Q: One aspartate, on a helix of a Burkholderiaceae toxin, sits against a loop of the nanobody designed to target it.

The target is MRATFVELSSFQKYRADYLTDDEYRLLQEDMLANPEMGDVIKGAGGLRKLRFADKRRNKGKRGGLRVIYYYWVGGTQFWTFTLYDKDEMSDLSSAERKTFAEMLQGEIAQRSVR

The starting nanobody is QVQLVESGGGMVQPGGSLRLSCAASGFTFSNYAMSWVRRAPGKGPEWVSYIGFKGFTIDYADSVKGRFTISRDNAKNTLYLQMNSLKPEDTALYYCARVKRGLTTETIKIWGQGTQVTVSS

Here is the predicted structure of the unmutated complex.
């Protein structure tokens, strides 16, 4: 399967502190193998939350990594919104879920323009 | 209690250099991204630089890019800002800030007292 990975600004800003380049490659391979592996985030407009397993990640921390993404089937694209350790954001608030939904709607609208 | 204490400010001629330090205590420093923010006389706060919690993600305001270098030593709980080629426009009170990240924005709830940098002939 071929797909495009579109990194949003939050993901670009934070990725290197959470994932080495090699770990990021492994994450991308997992996403390509199963684009819908992340659980749909209730109230976030269709975004998914992926858990990246500790077995293949260097474990300087206790918690597992979370990646927020959207799989856009129409363009065979992964839109990676952000990533974080579960100890930083154990639960997304209603406001955060609404913000995610608005961001996703904005990206869809932008990419629907011709 | 959470504390951030800046030091290393002073007076310097244009073209000079200064190195700011920020000593952090009361929290796990290595879990937090950090920023430098400055406030020039009569102006609001201006973001200067950002460093991720492991030091791999670094960013600068356009006005300081190429002249300033942010770094951190997580073993010493210390944040640094090396300022080279200083200009009069860099005159400001410089604050160390602990970053609370969100989805697409960052907020700053915790600031130090600041350290004064004055660049004049």
């Amino acid at each position: 399967m071929r797909a495009t990975f579109v990194e949003l600004s939050s993901f670009q800003k934070y990725r290197a502190d959470y994932l080495t380049d090699d770990e990021y490659r492994l994450l991308q391979e997992d996403m390509l193998a199963n684009p819908e592996m992340g659980d749909v985030i209730k109230g976030a407009g269709g975004l998914r939350k992926l858990r990246f397993a500790d077995k293949r990640r260097n474990k300087g921390k206790r918690g597992g990594l979370r990646v927020i993404y959207y799989y856009w089937v129409g363009g065979t694209q992964f839109w990676t919104f952000t990533l974080y350790d579960k100890d930083e954001m154990s639960d997304l608030s209603s406001a955060e879920r609404k913000t995610f939904a608005e961001m996703l709607q904005g990206e869809i609208a932008q990419r629907s323009v011709r | 209690q959470v504390q951030l204490v800046e030091s290393g400010g002073g007076m310097v001629q244009p073209g000079g250099s200064l190195r700011l330090s920020c000593a952090a205590s009361g929290f796990t420093f290595s879990n937090y991204a950090m920023s430098w923010v400055r406030r020039a006389p009569g102006k609001g706060p201006e973001w200067v630089s950002y460093i991720g919690f492991k030091g791999f993600t670094i960013d600068y305001a356009d006005s300081v890019k190429g002249r300033f270098t942010i770094s951190r030593d997580n073993a010493k709980n210390t944040l640094y800002l090396q300022m080279n080629s200083l200009k009069p426009e860099d005159t400001a009170l410089y604050y160390c800030a602990r970053v609370k990240r969100g989805l697409t924005t960052e907020t700053i709830k915790i600031w130090g007292q600041g350290t004064q940098v004055t660049v004049s002939s």

Numbering each chain sequentially, how do they meet?

A: That aspartate is target D17, which hydrogen bonds with the binder's CDR2 backbone and T57. In CDR3, binder R101 reaches target Y14, Y18, T82 and L83, while binder L103 rests on target E96 and F100. Binder Y50 and E106 meet target K13. All structures and outcomes here are computed rather than measured, each effect coming from a comparison of predicted interfaces.

Q: What does L to Y at binder position 103 do to affinity?

A: It raises predicted affinity greatly, and this variant becomes the running best. Tyrosine keeps leucine's contacts with target E96 and F100, adds I68, Y84, M89 and L92, and hydrogen bonds to the S90 backbone. The ring seems to fill a largely hydrophobic pocket that leucine only partly occupies.

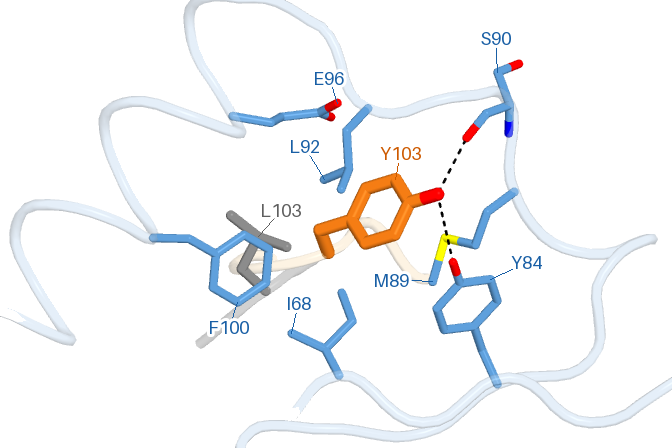
L to Y at position 103, with the old side chain gray, the new one orange, and target I68, Y84, M89, S90, L92, E96 and F100 blue. Only one of the repeated predictions is pictured each time, with dashes for its possible hydrogen bonds; the text counts only contacts that most of the models share.

Q: Explain briefly how R to I at position 101 changes binding.

A: It erodes predicted binding severely, so arginine stays. Arginine lies against target Y14 and M89 and hydrogen bonds to Y18, T82 and the L83 backbone. The variant cannot be placed reliably, plausibly because isoleucine lacks both the reach and the hydrogen bond donors.

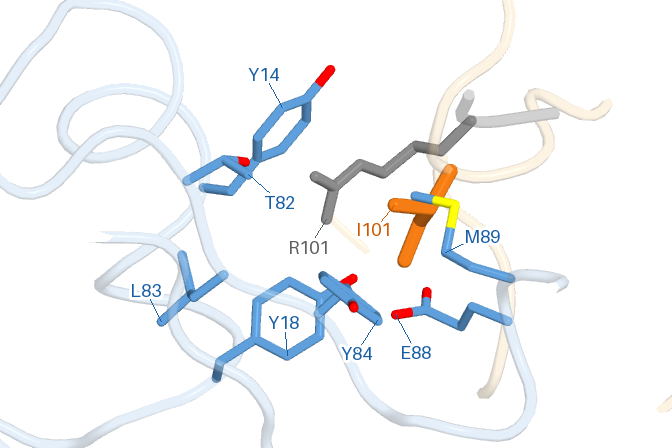
R to I at position 101, laid onto the earlier pose, with target Y14, Y18, T82, L83 and M89.

Q: Summarise the consequence of F to R at position 53.

A: Reduced binding is predicted, and the running best keeps phenylalanine, which touches target D17, Y18 and K61. Arginine retains Y18, bonds to the D17 backbone and forms salt bridges with target D85 and E88. In this design, those apparently do not repay the lost packing.

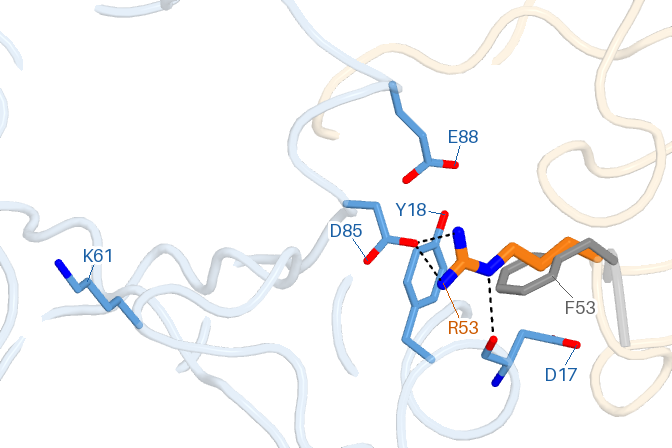
F to R at position 53, with target D17, Y18, K61, D85 and E88.

Q: Could T to F at position 104 weaken the interaction?

A: Unlikely; it is predicted to strengthen it, and the substitution is carried forward. Threonine touches target F100 and M103, while phenylalanine also covers E96 and T99, probably burying more of that helix face. Elsewhere, binder N31 and F53 pick up target R62, and binder Y50 leaves target K13.

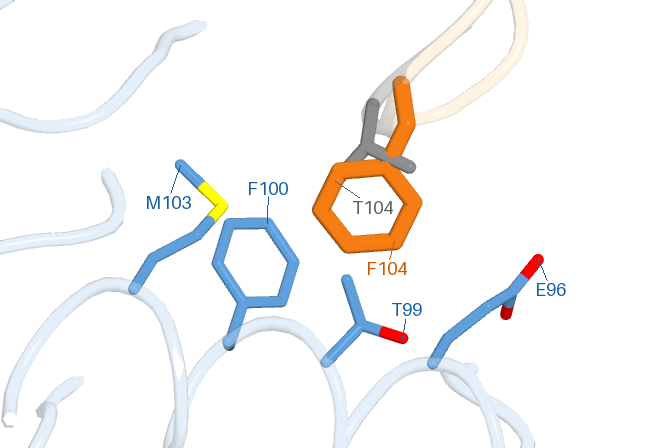
T to F at position 104, with target E96, T99, F100 and M103.

Q: What does F to Y at position 53 do to affinity?

A: It reduces modelled affinity sharply and is dropped. Tyrosine still lies on target D17 and Y18 but loses R62, and a hydrogen bond to the D17 backbone replaces the one from this position's own backbone. These modest shifts do not readily explain so large a loss.

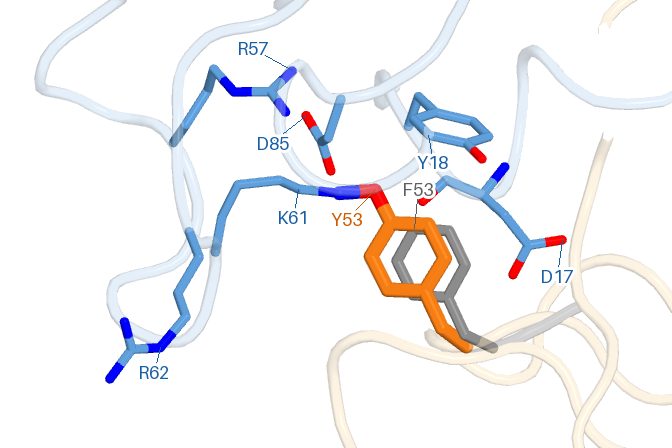
F to Y at position 53, with target D17, Y18, K61, R62 and D85.

Q: How does Y to F at position 103 change binding?

A: It erodes predicted binding, so tyrosine remains. Phenylalanine preserves most of the packing but loses target I68 and the hydrogen bonds that tyrosine makes in the running best, to target Y84 and the S90 backbone. Only the hydroxyl differs, which suggests that it anchors the ring to polar groups in the pocket.

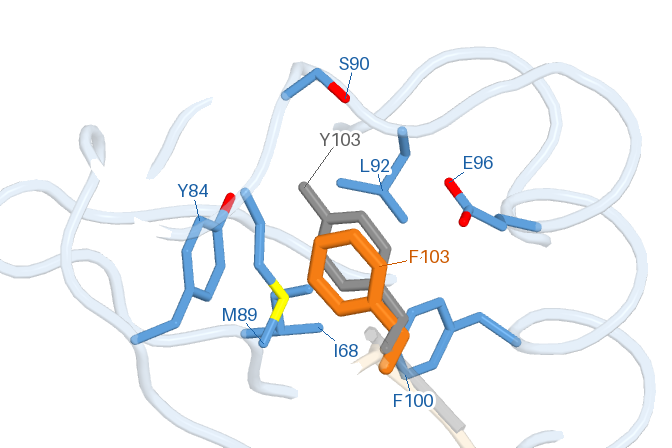
Y to F at position 103, with target I68, Y84, M89, S90, L92 and F100.

Q: Sum up the effect of R to F at position 101.

A: Greatly reduced binding is expected, and the running best stands. No dependable pose emerges for the variant. A ring could in principle pack against target Y14 and M89, but it cannot supply arginine's hydrogen bonds to Y18, T82 and L83, so bulk alone seems insufficient.

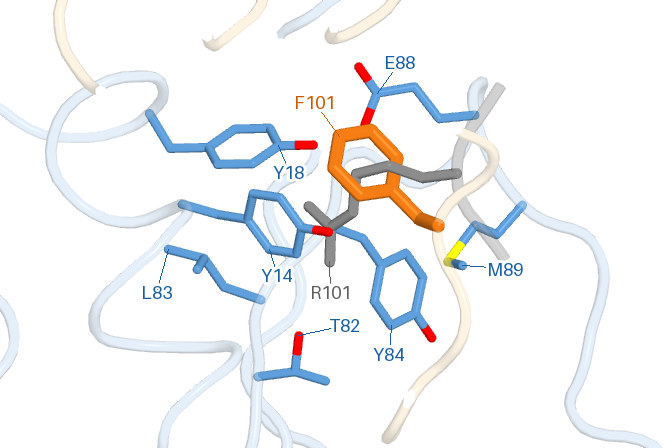
R to F at position 101, with target Y14, Y18, T82, L83 and M89.

Q: Could T to R at position 57 weaken the interaction?

A: Yes, weakening is predicted, so threonine stays. It nestles against target K13, Y14, A16 and D17, bonding to D17 through backbone and side chain. Arginine holds K13 and makes a salt bridge with D17, but gives up the other packing. Binder F53 also loses its bond to D17, and the contacts with target R62 go. The longer side chain may unsettle the loop.

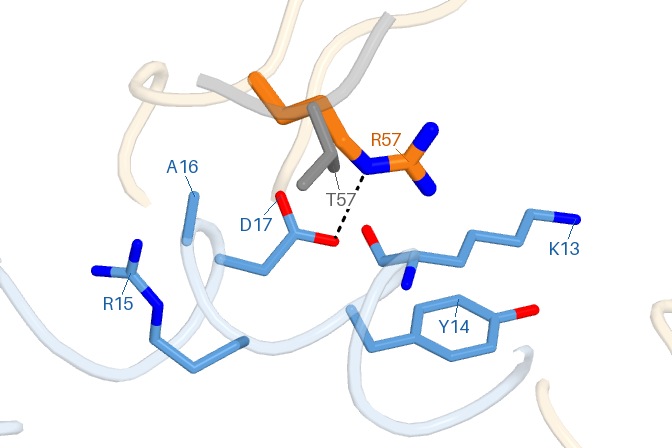
T to R at position 57, with target K13, Y14, R15, A16 and D17.

Q: What does G to L at position 102 do to affinity?

A: It reduces computed affinity, and glycine is retained. Either residue only grazes target M89, so the contacts offer no explanation. Glycine may allow a backbone shape that positions its neighbours, binder R101 and Y103.

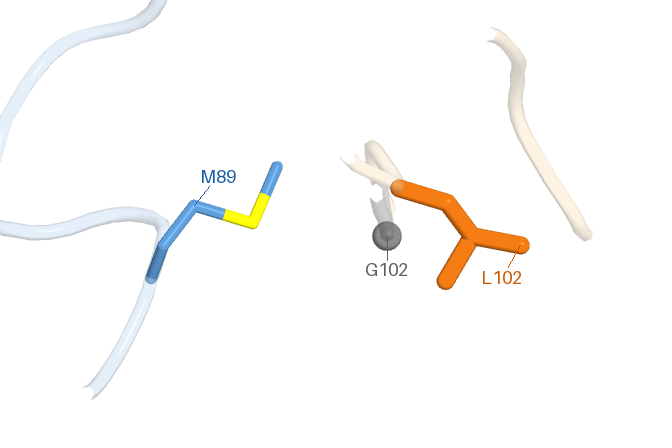
G to L at position 102, with target M89.

Q: Explain briefly how F to I at position 53 changes binding.

A: It erodes modelled binding and is not kept. Isoleucine maintains the contacts with target D17 but loses Y18 and R62, and binder N31 also lets go of R62. A short, branched side chain probably cannot reach as far as the ring.

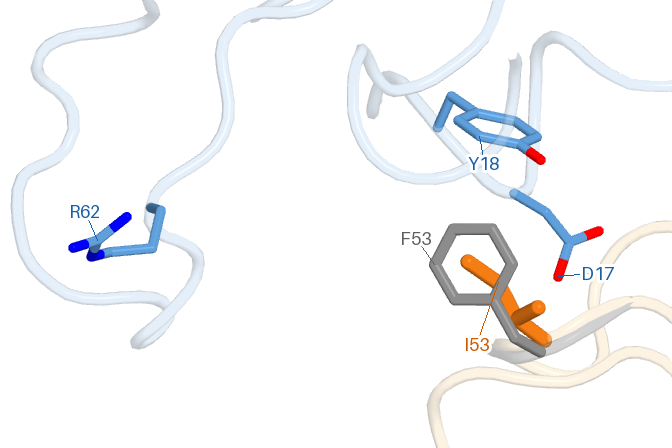
F to I at position 53, with target D17, Y18 and R62.

Q: Summarise the consequence of G to K at position 55.

A: Much weaker binding is predicted, so glycine stays. Glycine simply offers a backbone hydrogen bond to target D17. Lysine adds packing on target A16, D17, L19 and T20 and a salt bridge with E23, while binder K54 gains target Y18 and D85. However, binder F53 stops packing against target D17 and R62, and binder N31 loses R62. The new contacts seem to come with a costly rearrangement.

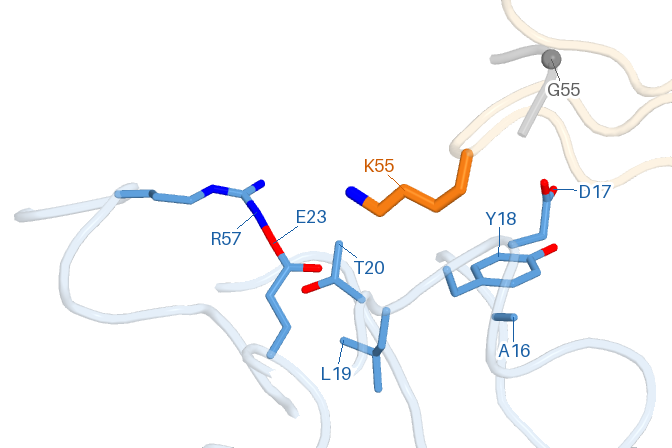
G to K at position 55, the old binder laid onto the new pose, with target A16, D17, L19, T20 and E23.

Q: Could F to R at position 53 weaken the interaction now that binder F104 is present?

A: Unlikely; here it is predicted to strengthen it, giving a new running best. Arginine gives up packing on target D17 and R62, keeps Y18, bonds to the D17 backbone and pairs its charge with D85. Binder Y50 regains target K13, while binder N31 loses target R62. The same substitution fares worse alongside binder T104, so its value depends on the background, though the contacts do not show clearly why.

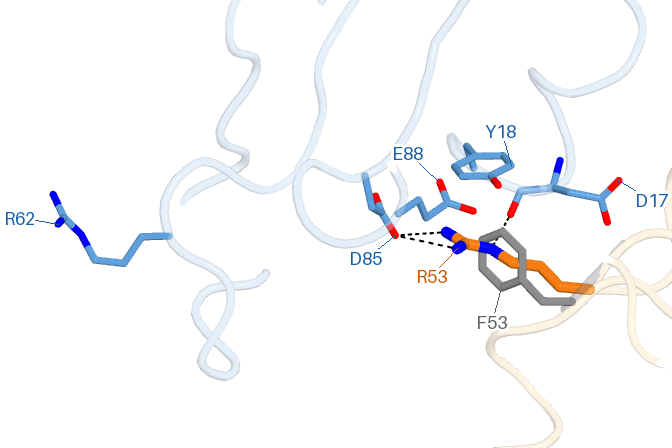
F to R at position 53, with target D17, Y18, R62, D85 and E88.

Q: What does F to R at position 104 do to affinity?

A: It reduces predicted affinity drastically, and phenylalanine remains. The ring covers target E96, T99, F100 and M103, whereas the arginine variant has no trustworthy placement. Despite the nearby glutamate, this largely nonpolar patch probably suits a charge poorly.

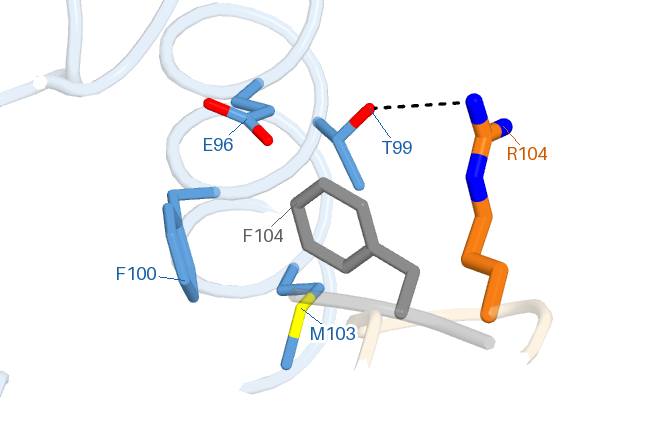
F to R at position 104, with target E96, T99, F100 and M103.

Q: How does R to S at position 101 change binding?

A: It erodes expected binding severely and is discarded. In the running best, arginine has its hydrogen bonds, packing against target Y14, Y18 and M89, and a salt bridge with E88. With serine the pose is uncertain. A small polar group presumably cannot span that network.

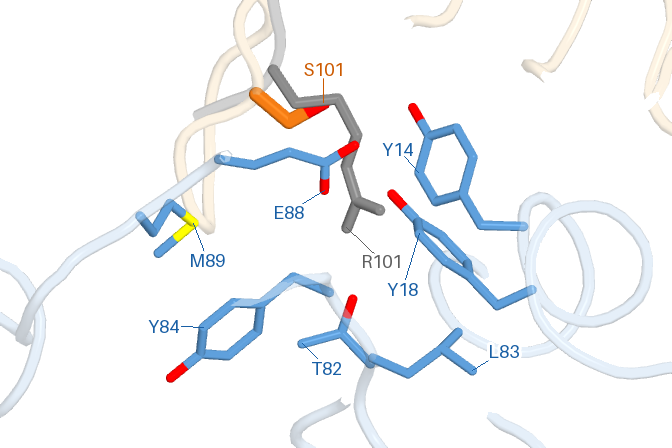
R to S at position 101, with target Y14, Y18, T82, L83, E88 and M89.

Q: Sum up the effect of F to M at position 104.

A: Greatly reduced binding is predicted, leaving the running best unchanged. Both residues touch target E96, T99, F100 and M103, so the contacts alone do not account for it. A rigid, flat ring may cover the helix better than a flexible chain.

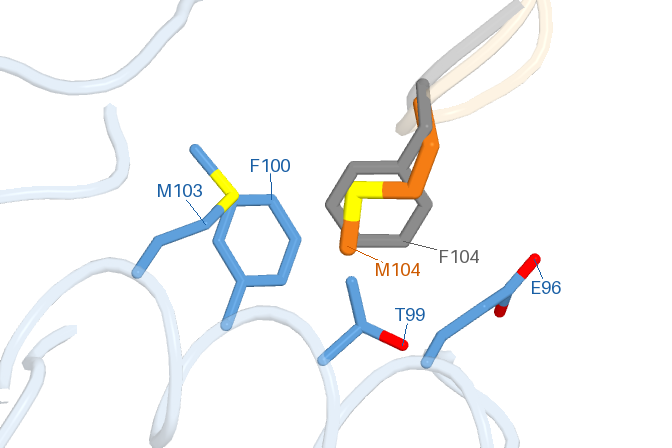
F to M at position 104, with target E96, T99, F100 and M103.

Q: Could R to V at position 53 weaken the interaction?

A: Yes, it is predicted to weaken it greatly, so arginine stays. Valine contacts only target D17, losing Y18 and the salt bridge with D85, and binder Y50 leaves target K13. Like isoleucine, it seems too short for this position.

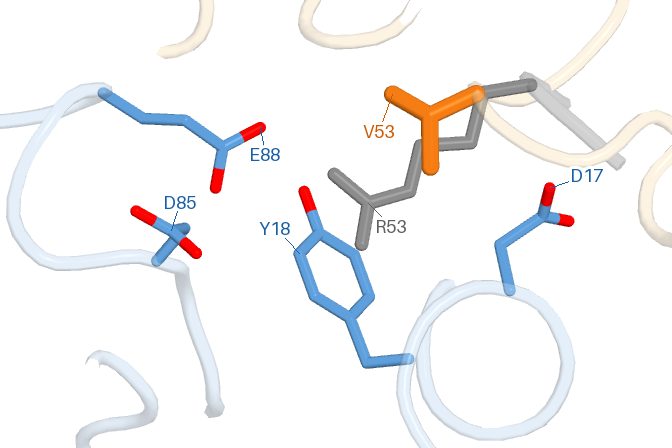
R to V at position 53, with target D17, Y18, D85 and E88.

Q: Which design is best overall?

A: It combines F to R at position 53, L to Y at position 103 and T to F at position 104. It is predicted to bind far better than the start, with a confidently modelled interface.

Its sequence is QVQLVESGGGMVQPGGSLRLSCAASGFTFSNYAMSWVRRAPGKGPEWVSYIGRKGFTIDYADSVKGRFTISRDNAKNTLYLQMNSLKPEDTALYYCARVKRGYFTETIKIWGQGTQVTVSS

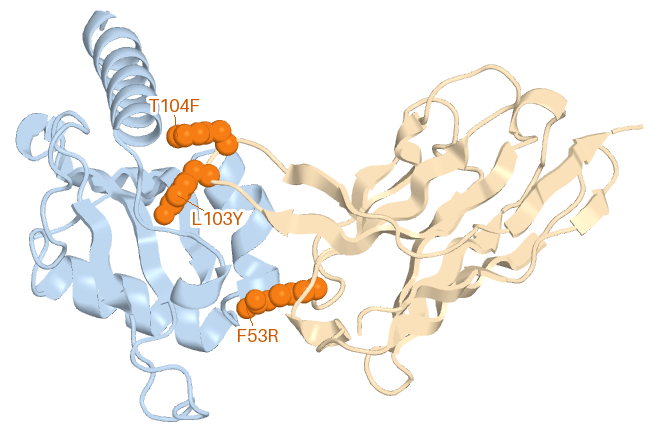
The whole final complex, target pale blue and binder pale orange, with side chains that differ from the start as orange spheres.

Q: What does this target want from a binder?

A: In CDR3, the predictions favor arginine at 101 to reach target Y18, T82, L83 and E88, and glycine over leucine at 102. They favor tyrosine at 103, with its ring in the pocket and its hydroxyl by target Y84 and S90, and phenylalanine at 104 across the helix bearing target F100.

In CDR2, they favor a backbone wrapped around target D17, with compact binder G55 and T57. Position 53 does best with arginine reaching target Y18 and D85 when binder F104 is present, while phenylalanine does better alongside T104.

They disfavor replacing binder R101, removing the hydroxyl at 103, arginine or methionine at 104, and tyrosine or short branched residues at 53. Long, positively charged side chains at 55 and 57 also fare poorly, even when they add a salt bridge.